Biochemist: The target is a bacterial DUF4160 domain-containing protein: MPTICQFHGIIIVMYLRNKEHNPPHVHAITQDFEAPFLLATGEIMEGVFPPKAKTMVKKFILKYQRELEEMWETEHYKKLPLID

The starting nanobody, numbered sequentially, is: QVQLQESGGGLVQAGGSLRLSCAASGNISRILLVGWYRQAPGKERELVASISKVGGTNYADSVKGRFTISRDNAKNTVYLQMNSLKPEDTAVYYCAAKTSDSFSDYSTDDDDDAYWGQGTQVTVSS

The two are predicted to dock like this:
């Protein structure tokens, strides 16, 4: 379970690629919520997530979009810097 | 400040089953994600399965349909049910927990971002 980054009680993980989630995405996980977020847009793909946390996840994805898409395609995962 | 204790490993014939347990203690309310990893001799450690606090699961392709991860919140224990075992499943199995405060600013190694158990040996004979 590669942890790509963690901020404000949210961990960002990239699960092993499989058929269940075909578009490039990450999961954001908190104490009460977990949801997939699309790499292309930073938008939640399904489920419920607190609005402020959604904004933070989107900001992270858009800042590191190139690196995240590369990790998805190559399956060579690495940690990314903390965001503010 | 999270301690993990694996159990349930052992020797089993091919086609058999085992259930591994990962009992958590300490500051367990902060656990967000638990994973089972395995490492065979001379191989890199690999993720086998994971379960999040809200119940989302993920599996390596090599174990899909044979292994099931589950959690008993009352016992603070995560299980790995391993069915239809094959000799290539022979490894030391480790559980690892990621918490809201386990992330290391000073390391790029994902393994440093988790609390680890000591490991339990699983040996599958042909």
């Amino acid at each position: 379970m590669p942890t790509i980054c963690q901020f404000h009680g949210i961990i960002i993980v990239m699960y092993l690629r499989n058929k269940e989630h075909n578009p490039p995405h990450v999961h954001a996980i908190t104490q009460d919520f977990e949801a997939p977020f699309l790499l292309a847009t930073g938008e939640i793909m399904e489920g419920v997530f607190p609005p402020k946390a959604k904004t933070m996840v989107k900001k992270f994805i858009l800042k590191y979009q190139r690196e995240l898409e590369e990790m998805w395609e190559t399956e060579h995962y690495k940690k990314l810097p903390l965001i503010d | 400040q999270v301690q993990l204790q694996e159990s349930g490993g052992g020797l089993v014939q091919a086609g058999g089953s085992l259930r591994l347990s990962c009992a958590a203690s300490g500051n367990i309310s902060r656990i967000l994600l638990v994973g089972w990893y395995r490492q065979a001799p001379g191989k890199e450690r690999e993720l086998v399965a994971s379960i999040s606090k809200v119940g989302g699961t993920n599996y390596a392709d090599s174990v899909k349909g044979r292994f099931t991860i589950s959690r008993d919140n009352a016992k603070n224990t995560v299980y790995l049910q391993m069915n239809s075992l094959k000799p290539e499943d022979t490894a030391v199995y480790y559980c690892a927990a990621k918490t809201s405060d386990s992330f290391s600013d000073y390391s790029t190694d994902d393994d440093d971002d988790a609390y680890w158990g000591q490991g339990t040996q699983v040996t599958v004979s042909s």

Structural biologist: Every structure and binding outcome here comes from prediction, not measurement.

Biochemist: The first mutant has G to I at position 56 in CDR2 and T to V at position 108 in CDR3. The old residues graze target E34 and K79, respectively. Does it gain or lose affinity?

Structural biologist: It gains predicted affinity and becomes the template. I56 rests against target Y15, H27 and E34, while V108 still only grazes K79. Isoleucine plausibly fills space that glycine leaves empty, though neither mutation is tested alone.

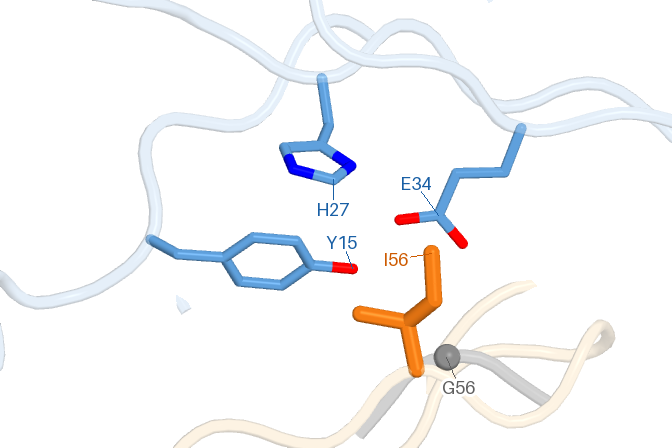
G to I at position 56, old residue gray and new orange, with target Y15, H27 and E34 in blue. Dashes in these pictures mark polar contacts in a single prediction; some don't hold up in repeat predictions, and the text doesn't count them.

Biochemist: In CDR1, L33 contacts target M1 and V13. Tighter or looser after L to D at position 33?

Structural biologist: Much looser, by prediction, with no reliable pose. Burying a charge against those nonpolar residues is probably costly.

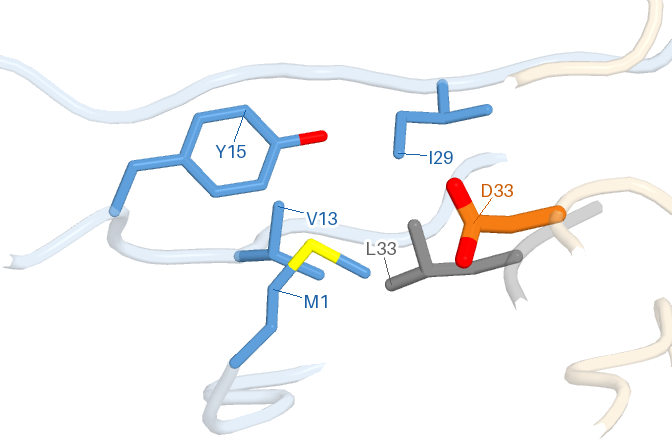
L to D at position 33, with target M1, V13, Y15 and I29.

Biochemist: The backbone of CDR3's S100 hydrogen-bonds to target Q6. What follows S to L at position 100?

Structural biologist: Improvement, as modelled, so this becomes the template. Leucine reaches target G9 and I11, likely covering nonpolar surface that serine cannot.

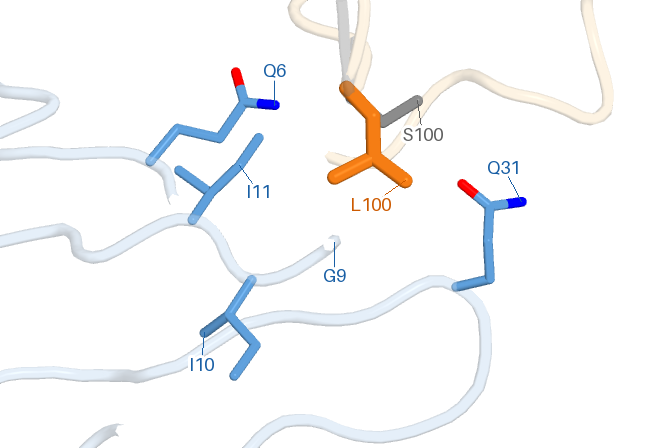
S to L at position 100, with target Q6, G9 and I11.

Biochemist: Take N to F at position 58 with Y to D at position 59, in CDR2. N58 touches target Y15 and L16 and hydrogen-bonds to L16's backbone; Y59 brushes L16. Is affinity gained or lost?

Structural biologist: The predicted loss is large. F58 keeps only target Y15, D59 has no stable partner, and binder L47 also loses target L16. Phenylalanine's inability to make that hydrogen bond may matter, but either mutation could be responsible.

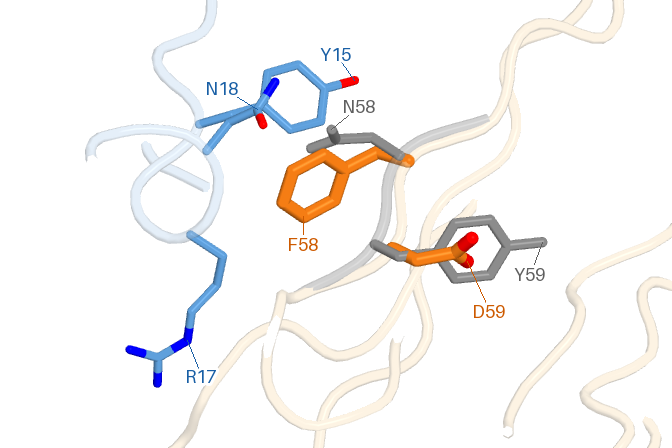
N to F at position 58 and Y to D at position 59, with target Y15, R17 and N18, the old binder overlaid on the new pose.

Biochemist: Starting from those same N58 contacts, is binding tighter or looser with N to D at position 58?

Structural biologist: Looser, in the prediction. Aspartate keeps both contacts and the hydrogen bond, so they don't explain it. Its charge may be less comfortable there than a neutral amide.

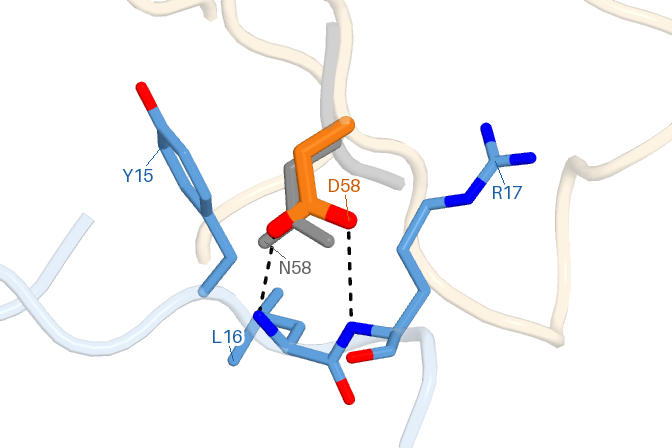
N to D at position 58, with target Y15, L16 and R17.

Biochemist: CDR2's S50 touches target M1, and binder L100 covers target G9 and I11. Your brief verdict on S to N at position 50 plus L to Y at position 100?

Structural biologist: Steep predicted decline, without a dependable pose. Either larger side chain might crowd the interface.

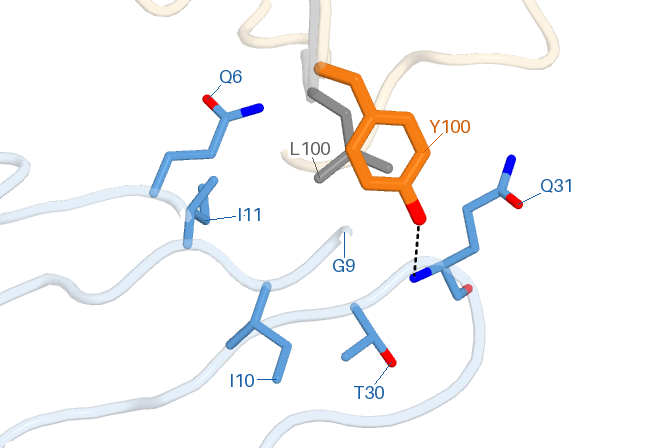
L to Y at position 100, with target Q6, G9 and I11.

Biochemist: CDR2's S52 hydrogen-bonds to target E34. Does S to D at position 52 raise or lower affinity?

Structural biologist: It lowers computed affinity sharply, and the binder's placement becomes uncertain. A hydroxyl donor gives way to a carboxylate, which probably repels E34.

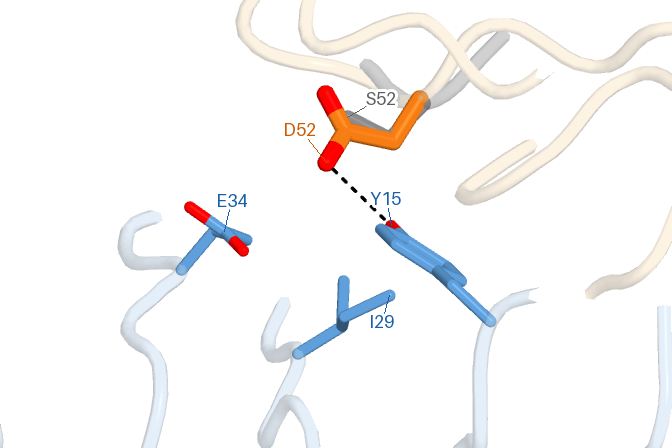
S to D at position 52, with target Y15, I29 and E34.

Biochemist: CDR1's L32 lies against target I11, I29, T30 and Q31, and the backbone of CDR3's S104 bonds to target K79. Tighter or looser with L to T at position 32 and S to L at position 104?

Structural biologist: Far looser is the prediction, with no trustworthy pose. Threonine may be too short and polar for that patch, or leucine may disturb CDR3; the effects can't be separated.

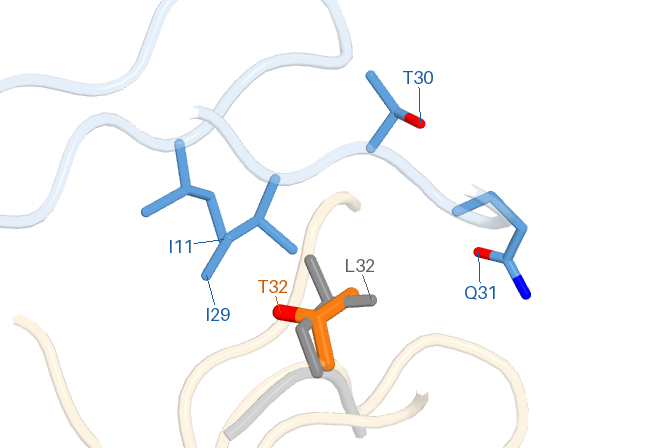
L to T at position 32, with target I11, I29, T30 and Q31.

Biochemist: Binder L33 meets target M1, V13 and Y15, while L100 meets target G9 and I11. Sum up L to R at position 33 with L to D at position 100.

Structural biologist: Severe predicted decline, and no convincing complex emerges. Both mutations bring charge to largely nonpolar surface, so either could be to blame.

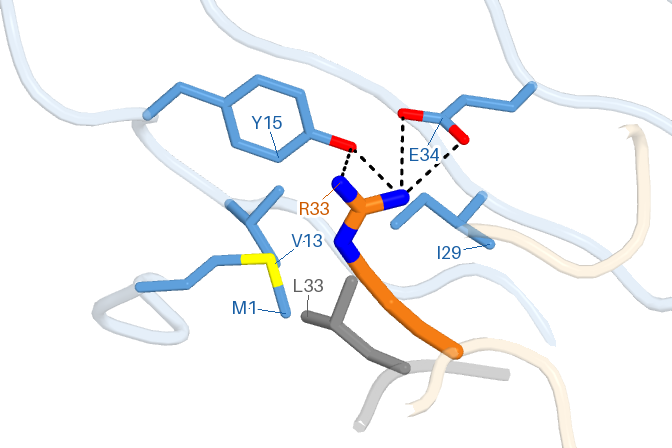
L to R at position 33, with target M1, V13 and Y15.

Biochemist: Back to binder L32, against target I11, I29, T30 and Q31. Does L to M at position 32 gain or lose affinity?

Structural biologist: It gains modelled affinity and becomes the template. Methionine keeps all but T30; elsewhere, binder Y37 gains contact with target M1 and binder F103 loses target T3. The contacts offer no clear explanation, though a flexible hydrophobic chain may fit more easily.

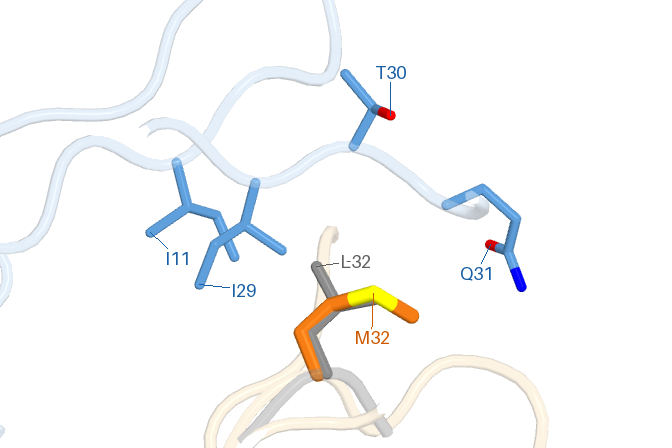
L to M at position 32, with target I11, I29, T30 and Q31.

Biochemist: Tighter or looser after S to V at position 52, replacing the serine bonded to target E34?

Structural biologist: Much looser, as computed, with no settled pose. Valine is uncharged but, like aspartate, cannot donate that hydrogen bond, suggesting the small hydroxyl itself matters.

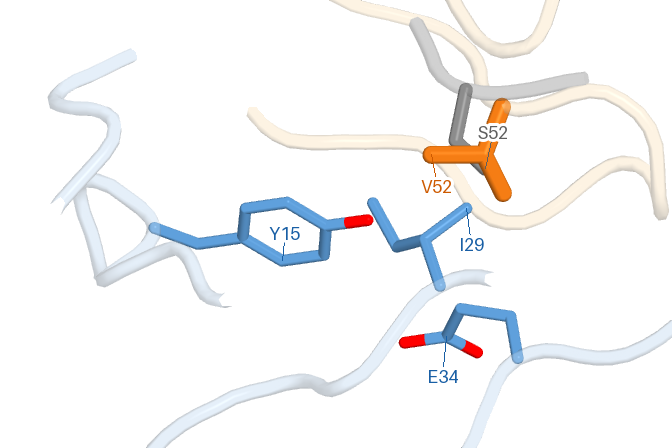
S to V at position 52, with target Y15, I29 and E34.

Biochemist: CDR3's F103 sits against target C5, Q6 and K79. A verdict on F to G at position 103?

Structural biologist: Decline, by prediction. Glycine makes no lasting contact, and binder K98 loses hydrogen bonds to target M1 and T3. The ring probably helps anchor the loop.

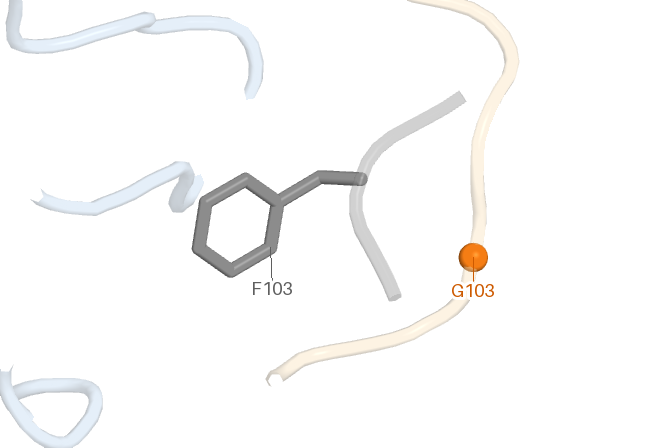
F to G at position 103, the old binder overlaid on the new pose, with no target residue near enough to draw.

Biochemist: The backbone of CDR3's S107 bonds to target K79. Is affinity gained or lost with S to I at position 107?

Structural biologist: A large loss is predicted. Isoleucine reaches target Y64, M71 and L82 and bonds backbone to backbone with L80. However, binder L33 loses target Y15 and I29, and binder S50 loses target M1, so the new grip may unseat the established interface.

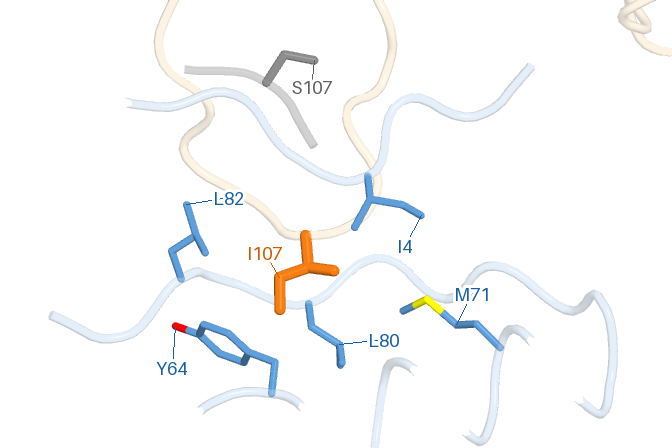
S to I at position 107, with target Y64, M71, L80 and L82, the old binder overlaid on the new pose.

Biochemist: CDR3's D110 touches target K79 and bonds to the backbone of target T3. Tighter or looser after D to Y at position 110?

Structural biologist: Tighter, as modelled, making this the template. Tyrosine contacts target M1, P2, T3, Y77, K78 and K79, and binder D111 gains a bond to M1's backbone as binder K98 loses one. The broad ring likely helps by bridging the target's N-terminus and that loop.

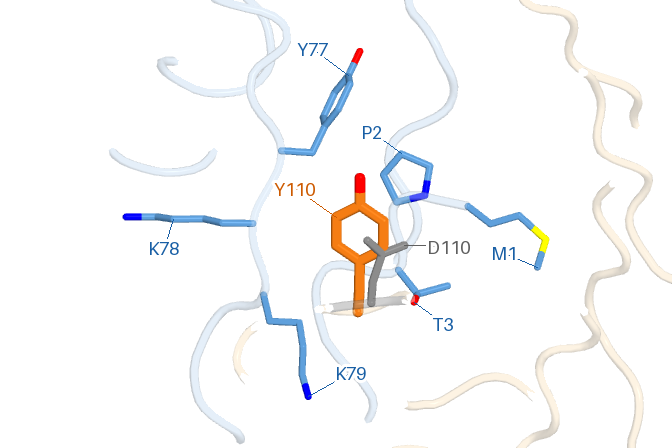
D to Y at position 110, with target M1, P2, T3, Y77, K78 and K79.

Biochemist: Binder F103 now touches target L82 as well as C5, Q6 and K79. F to S at position 103?

Structural biologist: Decline, in predicted affinity. Serine finds no consistent partner, and binder L33 loses target Y15 and I29. As with glycine, missing bulk is the likely cause.

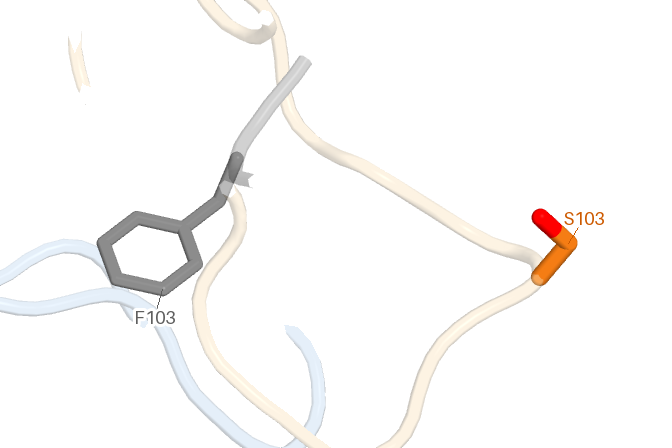
F to S at position 103, the old binder overlaid on the new pose, with no target residue near enough to draw.

Biochemist: With binder S50 on target M1, and L100 on target Q6, G9, I11 and Q31, does S to K at position 50 plus L to Y at position 100 gain or lose affinity?

Structural biologist: It loses heavily in the prediction, leaving no credible pose. Crowding is plausible, but both tyrosine mutants also change position 50, so neither site can be singled out.

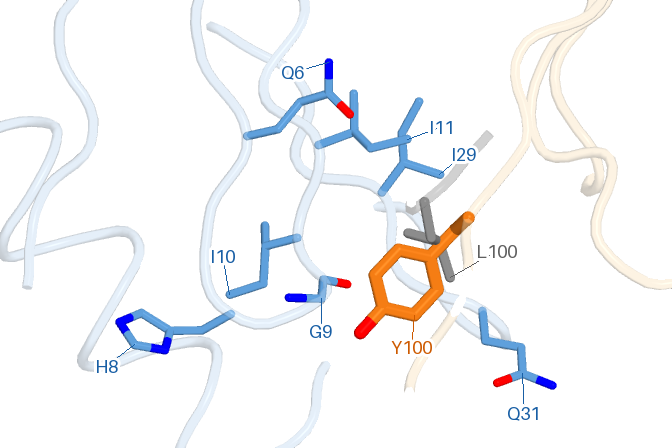
L to Y at position 100, with target Q6, G9, I11 and Q31.

Biochemist: CDR3's D109 only skims target K79. Tighter or looser after D to Y at position 109?

Structural biologist: Far looser, as computed. Tyrosine leans on K79, but binder F103 loses target C5 and K79, and binder L100 loses its backbone bond to target Q6. The ring may displace more useful contacts.

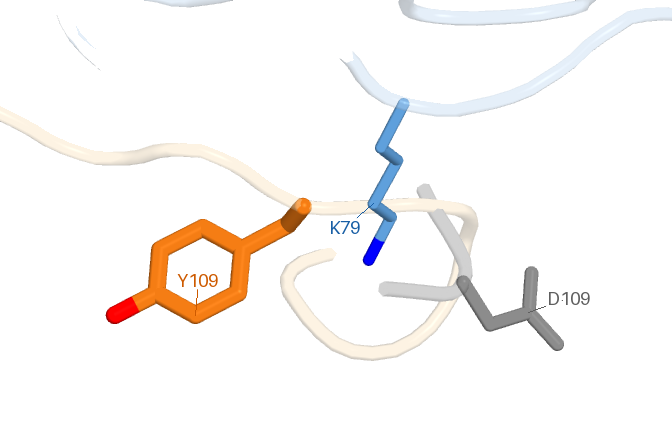
D to Y at position 109, with target K79, the old binder overlaid on the new pose.

Biochemist: Which design comes out best?

Structural biologist: The one combining L to M at position 32, G to I at position 56, S to L at position 100, T to V at position 108 and D to Y at position 110. Its interface is confidently modelled, and it is predicted to bind far better than the start: QVQLQESGGGLVQAGGSLRLSCAASGNISRIMLVGWYRQAPGKERELVASISKVGITNYADSVKGRFTISRDNAKNTVYLQMNSLKPEDTAVYYCAAKTLDSFSDYSVDYDDDAYWGQGTQVTVSS

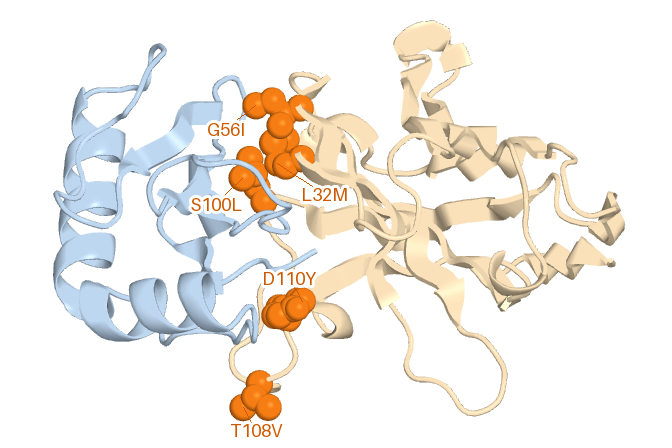
The final complex, target pale blue and binder pale orange, with mutated side chains as orange spheres.

Biochemist: So what does this target want from a binder?

Structural biologist: The predictions favor hydrophobic side chains at binder positions 32, 33, 56 and 100, covering target I11, V13, Y15 and I29. They favor aromatic rings at 103, against target C5, Q6 and K79, and at 110, between the target's N-terminus and residues 77 to 79. Neutral hydrogen-bonding residues are worth keeping: serine at 52 for target E34, and asparagine at 58 for the backbone of target L16.

They disfavor charge at binder position 33, aspartate at 52 or 58, valine at 52, and small residues at 103. Added bulk at 107 or 109 also fares poorly, apparently because its new contacts come at the expense of existing ones.